# Replacing antibody residues against an RsbU N-terminal domain

A methionine projecting from one of the target's helices marked this site, and in the starting model the antibody's light-chain loops gathered around it. The target was a phosphoserine phosphatase RsbU N-terminal domain-containing protein from Actinomycetes. All structures and binding effects here came from a computational model, not from measurement.

Target: MSPLERLARDYRMALLSYLPRREEAALNRGYELGRSAVIEQVGLLELARVHHDVFLAVLEETQADDVLPVAAAASEFLMEVLATFDMTQRSLHESRPAARGPRPGGGVTASRSRAEHAGRTRARRD

Starting Fv: VH: QVQLVQSGAEVKKPGASVKVSCKAFGYTFTSHLIHWVRQAPGQGLEWVGWIKPSTGKTRYAQKFQGRVTMTRDTSISTAYMELSRLRSDDTAVYYCARLPIPRYKYEESWGQGTMVTVSS VL: DIQMTQSPSSVSASVGDRVTIACQASQYIDDLVNWYQQRPGKAPQLLIYAASSLSSGVPSRFSGSGSGTDFTLTINSLQPEDFATYYCQQILELPRTFGGGTKLEIK

Backbone model:
């Protein structure tokens, strides 16, 4: 199963679990999806497409009287996913060694390292 | 009060087709999916598919794809399931139902079941 | 397709007993499980949705628990009317597969 297929499946599962309960614990799964998407290098547009496809599939089975409340809950869930994606992406970018210009042959190291940005890999915080 | 009333028992030979009806009472027929679930004698429940009465859209379990057709007539609030090329292992009680789905609320109703017997 | 495996296939118990029925999914499905009761000769009826939420009108002696792949239905203080077959159903994806059922016999 590809990373994108796994994300789509996990997204559907998390959204469907959130809809009947509307609880903070169920929203936490949305948090983890946003973070996982960044770690797995799933792009923002791919993530948005996953939400789009899952949301339309949910609406296909939704009663007319429930369309608005279901859409509102799904939108709230998406905002959690996107907020976490954005925060994780910014955190990971700041940890990454920047391509801060070429290294001079004379060996100036200032552009290579900053103490607060020393990571070579993703940084994670919950 | 919500009620789903199904057509009567059917006896068919292998290779024939059967069409079971499910008439809805007590709610707006187009507001809910109609699912079809079958149960062979002494066996468990098996999901066949659903129809969305407002649009006519259907989804079928893969094992029935190509042999099952679900339709509806909104003017008489009735859903239908037709199963073709019958074989003896299609012998079962066939239920129509409104089934719960993951969302804010659920509503659940079952028809009384229609026995379909396939014998050579 | 997601397979749902129920155990035991049947159980005998006395009125007042506590009975636990297990259901296992072939893959992770979070809490996306419903439980149904089917009395002899009748259509099934929903007991529990989303693994642990009681359907309207269901007595509080019924409870559900579990998440992931392992789910249980518990009946506390078994009553004579609880004689039935019980089914779990996964609700993550199509087809909406059911467990094989657990027949509860009252001694």
């Amino acid at each position: 199963m590809s990373p994108l297929e796994r994300l789509a499946r996990d997204y559907r599962m998390a959204l469907l679990s959130y809809l009947p309960r509307r609880e903070e614990a169920a929203l936490n799964r949305g948090y983890e999806l946003g973070r996982s998407a960044v770690i797995e290098q799933v792009g923002l547009l791919e993530l948005a497409r996953v939400h789009h496809d899952v949301f339309l599939a949910v609406l296909e089975e939704t009663q007319a009287d429930d369309v608005l409340p279901v859409a509102a809950a799904a939108s709230e869930f998406l905002m959690e996913v996107l907020a976490t994606f954005d925060m994780t992406q910014r955190s990971l970018h700041e940890s990454r060694p920047a391509a801060r210009g070429p290294r001079p042959g004379g060996g100036v190291t200032a552009s290579r390292s900053r103490a607060e940005h020393a990571g070579r890999t993703r940084a994670r915080r919950d | 009060q919500v009620q789903l009333v199904q057509s009567g028992a059917e006896v068919k030979k292998p290779g024939a087709s059967v069409k079971v009806s499910c008439k809805a009472f007590g709610y707006t027929f187009t507001s809910h999916l109609i699912h079809w679930v079958r149960q062979a004698p002494g066996q468990g429940l098996e999901w066949v598919g659903w129809i969305k009465p407002s649009t006519g859209k259907t989804r079928y379990a893969q094992k029935f794809q190509g042999r099952v057709t679900m339709t509806r007539d909104t003017s008489i609030s009735t859903a239908y399931m037709e199963l073709s090329r019958l074989r003896s292992d299609d012998t079962a009680v066939y239920y129509c139902a409104r089934l719960p789905i993951p969302r804010y609320k659920y509503e659940e109703s079952w028809g009384q079941g229609t026995m379909v017997t396939v014998s050579s | 397709d997601i397979q749902m495996t129920q155990s035991p296939s049947s159980v005998s118990a006395s009125v007042g007993d506590r009975v636990t029925i297990a259901c296992q999914a072939s893959q992770y499905i979070d809490d996306l499980v419903n439980w149904y009761q089917q009395r002899p000769g009748k259509a099934p009826q929903l007991l529990i949705y989303a693994a642990s939420s009681l359907s309207s009108g269901v007595p509080s002696r019924f409870s559900g628990s579990g998440s992931g792949t392992d789910f249980t239905l518990t009946i506390n203080s078994l009553q004579p009317e609880d004689f039935a077959t019980y089914y779990c159903q996964q609700i993550l994806e199509l087809p909406r597969t059911f467990g094989g059922g657990t027949k509860l016999e009252i001694k």

Numbering is sequential along each chain. Antibody residues are marked heavy or light, and all others are the target's. Each trial modified the parent, meaning the best design so far.

## Trial 1: heavy W50→I / light L92→E

Heavy W50, in CDR-H2, lay against target E60 and E61. Light L92, in CDR-L3, touched R12 and M13, its backbone hydrogen-bonding to R12. The pair was predicted to be severely damaging. The model could not place this variant reliably, so contacts offered no explanation.

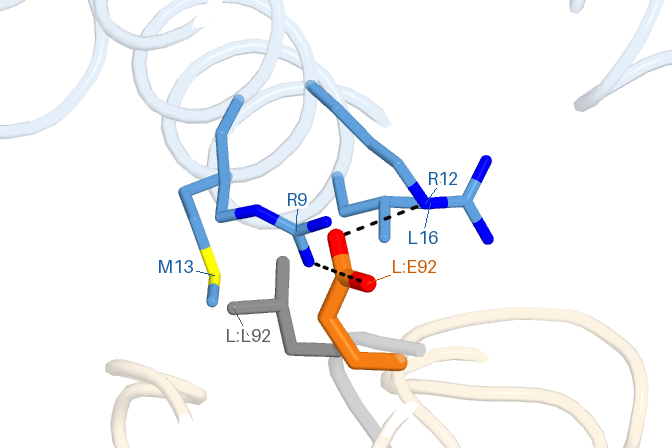
Light L92→E near target R12 and M13, with the old side chain gray, the new one orange and target residues blue. Only one of the repeated predictions is pictured each time, with dashes for its possible hydrogen bonds; the description keeps to bonds found in a majority of the models.

## Trial 2: light L32→G / light L92→W

Light L32, in CDR-L1, covered target M13 and L16, while light L92 met R12 and M13. Predicted affinity decreased. Glycine made no lasting contact, and tryptophan kept the backbone bond to R12 while resting on M13 and L16. The ring may have been a poor substitute for the leucines, though neither replacement was isolated.

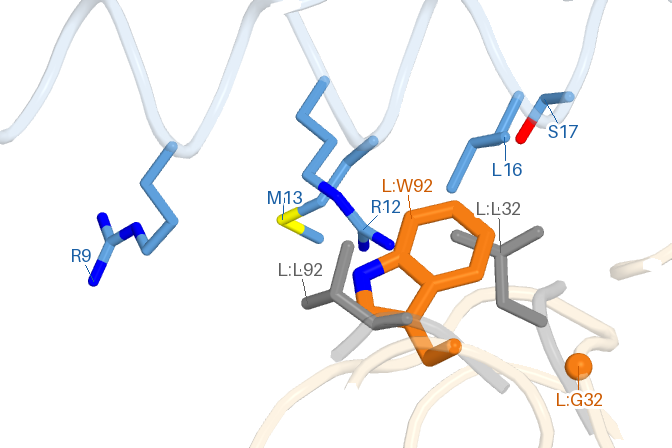
Light L32→G / light L92→W beside target R12, M13 and L16.

## Trial 3: light S53→D

Light S53, in CDR-L2, only grazed target R21. Aspartate was predicted to be tolerated, and the parent stayed. It formed a salt bridge with R21, but light S52 lost its hydrogen bond to that arginine, perhaps an even trade.

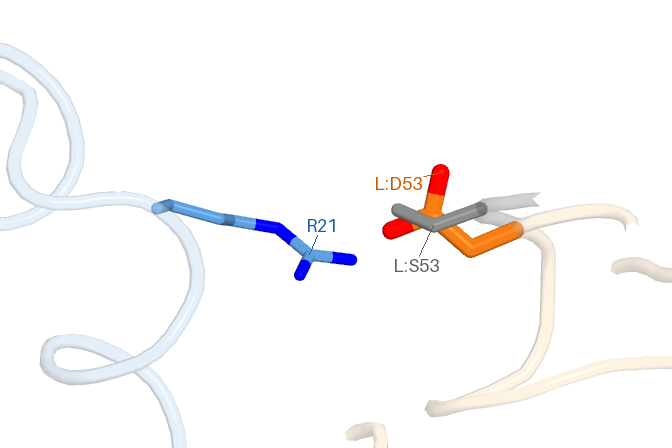
Light S53→D next to target R21.

## Trial 4: heavy W50→M

This replacement removed the ring lying on target E60 and E61. The calculation disfavored it. Methionine found no stable contact, and the salt bridge from heavy R59 to E60 disappeared. A broad, rigid ring probably supported those glutamates better than a flexible chain.

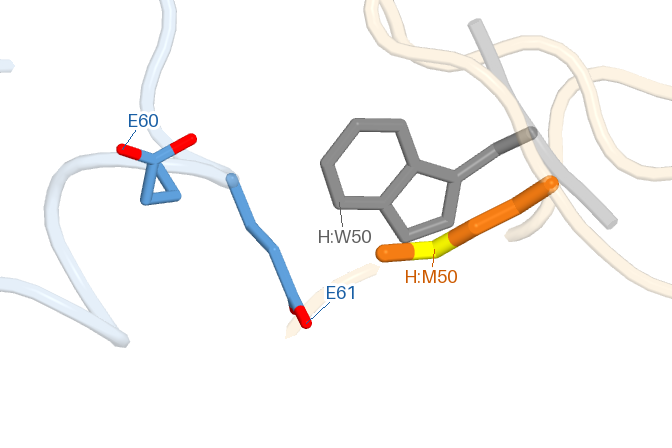
Heavy W50→M with target E60 and E61.

## Trial 5: heavy L33→M / light L92→W

Heavy L33, in CDR-H1, touched target E61, and light L92 sat against R12 and M13. By the model, this variant was much less likely to bind. Both new residues kept those partners, but the antibody shifted, separating heavy H32 from Q63 and heavy W50 from E61. The bulky tryptophan, shared with trial 2, was a plausible but unproven cause.

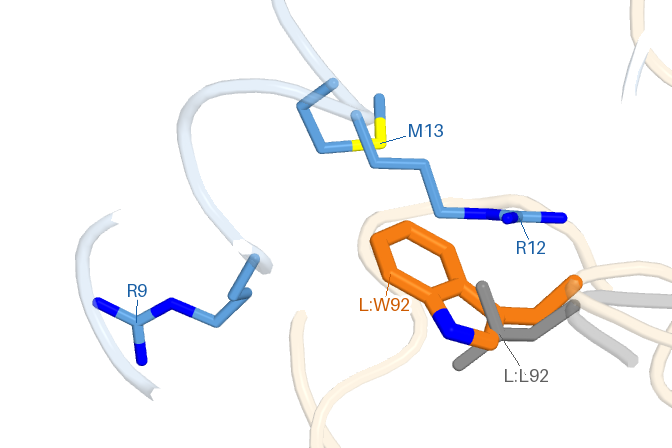
Light L92→W near target R9, R12 and M13, with the old binder superimposed on the new pose.

## Trial 6: heavy P102→M

Heavy P102, in CDR-H3, rested on target L16. Predicted affinity increased, and this variant became the parent. Methionine retained L16 and extended to V58 and E61, while heavy S31 gained a backbone hydrogen bond with A64. The longer reach may have helped, as may freeing the loop from proline's constraint.

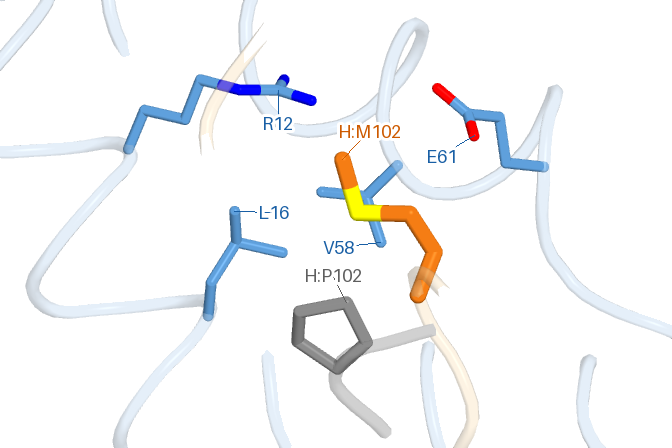
Heavy P102→M among target L16, V58 and E61.

## Trial 7: heavy I101→F / light S52→W

In the new parent, heavy I101 merely brushed target E61, as light S52 did R21. The combination was predicted to be advantageous and was carried forward. Phenylalanine settled against L16, V58 and E61, tryptophan lay along R21 and E23, and heavy W50 gained a hydrogen bond to E61. Either ring could have helped by covering underused surface.

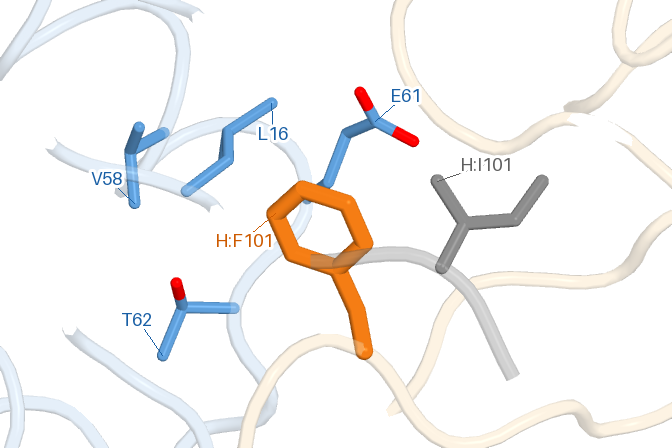
Heavy I101→F facing target L16, V58 and E61.

## Trial 8: heavy M102→N

Heavy M102 now contacted target L16, L19 and P20. Asparagine left predicted affinity about level, so methionine stayed. The amide touched L19 and hydrogen-bonded to T62, possibly offsetting lost nonpolar contact. This also fitted the idea that removing proline had mattered more than adding methionine.

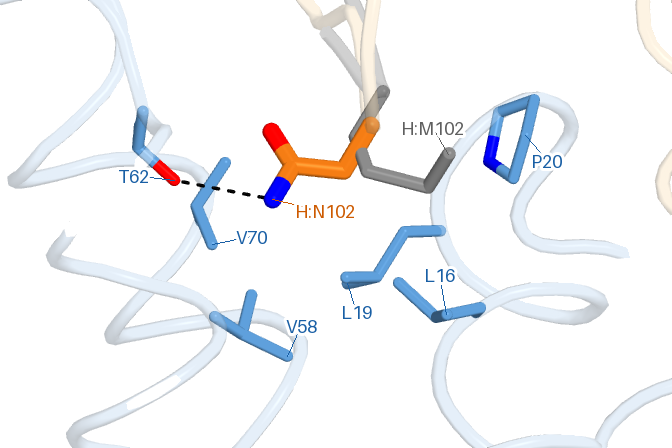
Heavy M102→N near target L16, L19, P20 and T62.

## Trial 9: heavy F101→I / heavy R103→I

Heavy F101 lay against target L16, V58 and E61, while heavy R103 touched P69 and formed a salt bridge with D66. The calculation had no clear preference, and the parent was kept. Both isoleucines made only marginal contact, but heavy M102 reached E61 and heavy Y104 reached R22 and P69. Neighbors in the loop apparently compensated, suggesting that the phenylalanine was dispensable.

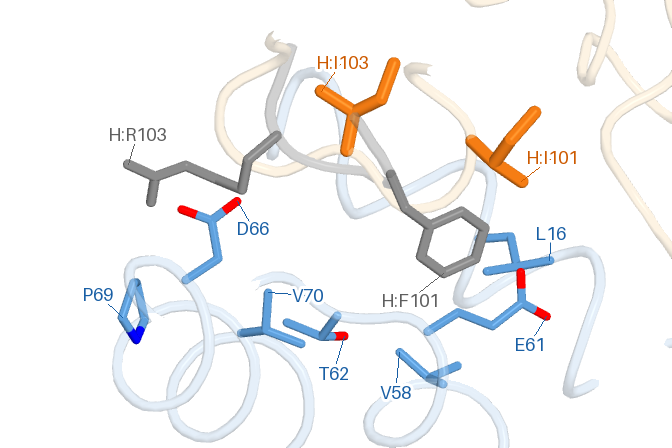
Heavy F101→I / heavy R103→I with target L16, E61, D66 and P69.

## Trial 10: light L32→Y

The leucine spanning target M13 and L16 became tyrosine. Predicted affinity decreased sharply. Tyrosine kept L16 and hydrogen-bonded to S17, but it and light D30 no longer met M13, and light D31 lost its bond to S17. The new polar bonds probably could not repay the disrupted fit around the methionine.

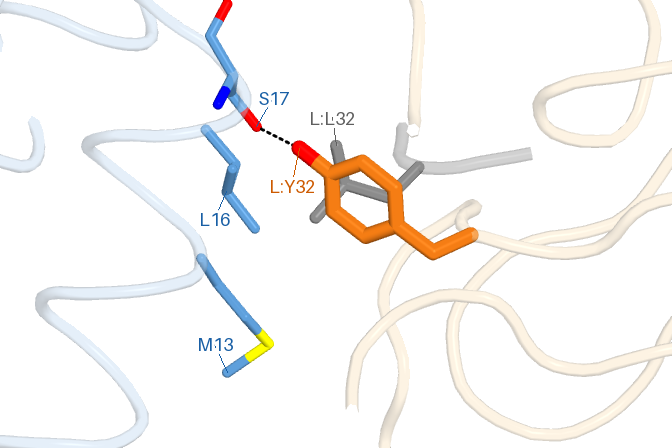
Light L32→Y beside target M13, L16 and S17.

## Trial 11: heavy R103→L

Heavy R103 paired with target D66 and leaned on P69. Leucine was predicted to be tolerated, without a gain, and was not kept. It only skimmed the target, while heavy Y104 picked up R22, P69 and a backbone hydrogen bond to D66. Again the loop seemed able to make up for the salt bridge.

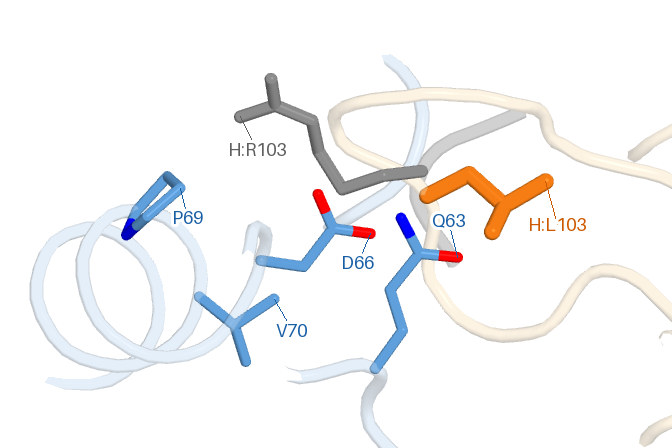
Heavy R103→L near target Q63, D66 and P69.

## Trial 12: light L32→M

Methionine replaced the similarly sized leucine resting on target M13 and L16. This was strongly disfavored by the calculation. The new side chain held L16 but not M13, and light L92 no longer lay against R12. Hydrophobicity alone seemed insufficient, with leucine's branched shape probably needed to bridge M13 and L16.

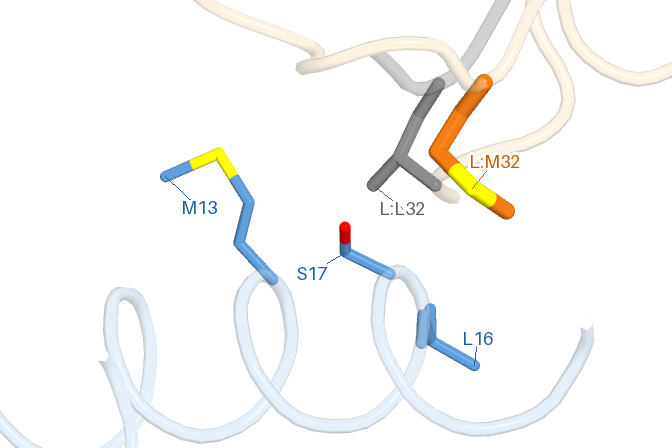
Light L32→M alongside target M13, L16 and S17.

## Trial 13: heavy E107→K / heavy E108→D

Neither of these CDR-H3 glutamates had a persistent target contact. By the model, the variant was more likely to bind, and it became the parent. The new residues also lacked steady partners, so direct contacts did not explain the result. Less negative charge near the acidic E60, E61 and D66, or altered loop support, may have contributed.

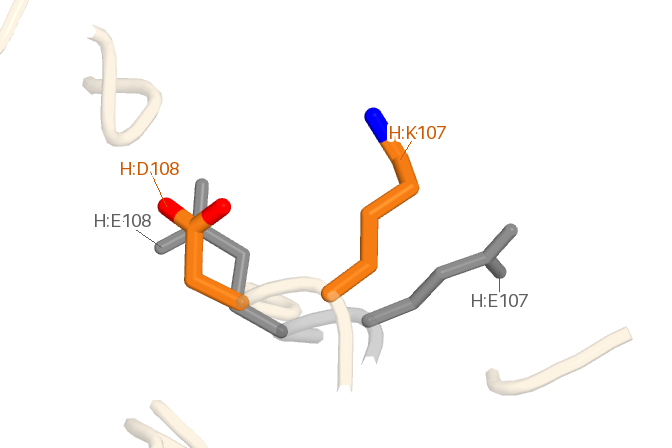
Heavy E107→K / heavy E108→D, with no target residue close enough to draw.

## Trial 14: heavy H32→S / light D31→Y

Heavy H32, in CDR-H1, touched target Q63. Light D31, in CDR-L1, hydrogen-bonded to S17 and formed a salt bridge with R21. Predicted affinity hardly changed, and the parent remained. Serine and tyrosine only grazed those partners. The original polar contacts may have offered little over contact with water.

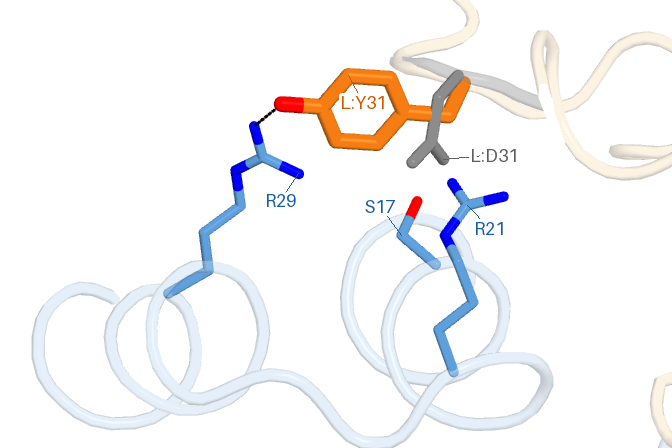
Light D31→Y near target S17, R21 and R29.

## Trial 15: heavy Y104→I / light L32→Q

Heavy Y104 rested on target P20, and light L32 on M13 and L16. Together, the replacements were predicted to be damaging. Isoleucine made no stable contact, and glutamine retained only L16. Losing M13 echoed the other light L32 variants, although the heavy-chain change could also have mattered.

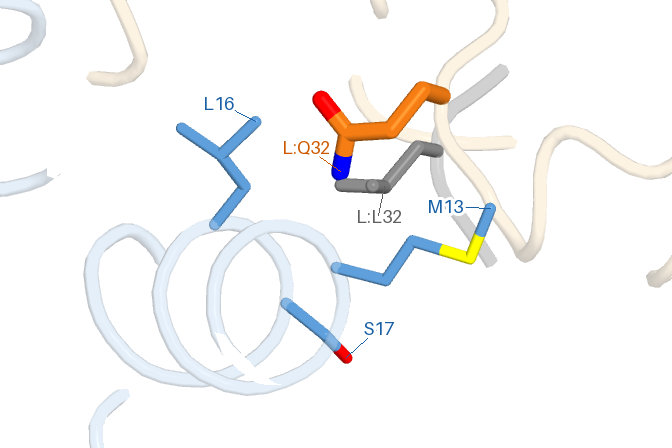
Light L32→Q with target M13, L16 and S17.

## Trial 16: light D30→W / light R96→Y

Light D30 touched target M13, hydrogen-bonded to S17 and paired with R29. Light R96, in CDR-L3, formed a salt bridge with E61 but sat near the positive R12. The pair was predicted to be neutral and was not adopted. Tryptophan covered M13, A14 and R29, while tyrosine lay against E61 and hydrogen-bonded to it. Added surface and relieved repulsion may have balanced the lost salt bridges.

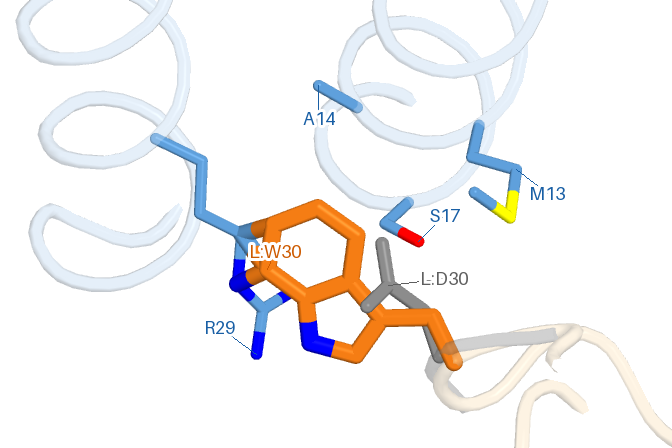
Light D30→W beside target M13, A14, S17 and R29.

## The best design

The trial 13 variant ranked highest, with predicted affinity far above the start. It carried heavy I101→F / P102→M / E107→K / E108→D and light S52→W.

Final Fv: VH: QVQLVQSGAEVKKPGASVKVSCKAFGYTFTSHLIHWVRQAPGQGLEWVGWIKPSTGKTRYAQKFQGRVTMTRDTSISTAYMELSRLRSDDTAVYYCARLPFMRYKYKDSWGQGTMVTVSS VL: DIQMTQSPSSVSASVGDRVTIACQASQYIDDLVNWYQQRPGKAPQLLIYAAWSLSSGVPSRFSGSGSGTDFTLTINSLQPEDFATYYCQQILELPRTFGGGTKLEIK

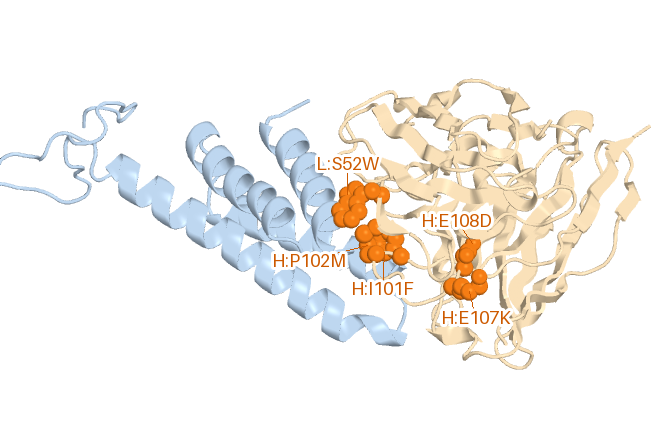
The final complex, with the target pale blue, the binder pale orange and side chains differing from the start as orange spheres.

## What this target wants

The predictions favored a branched leucine at light 32, bridging target M13 and L16, and a broad aromatic ring at heavy 50, against E60 and E61. Leucine also looked safest at light 92, although it was replaced only in pairs.

CDR-H3 was more permissive. The model preferred methionine to proline at heavy 102 and accepted asparagine about equally. It favored aromatic rings at heavy 101 and light 52 as a pair, and likewise lysine and aspartate at heavy 107 and 108. Salt bridges from heavy 103 and light 30, 31 and 96 appeared replaceable.

The changes to avoid, by these predictions, were those that removed the heavy W50 ring or loosened the fit around target M13, even when they added hydrogen bonds or looked conservative.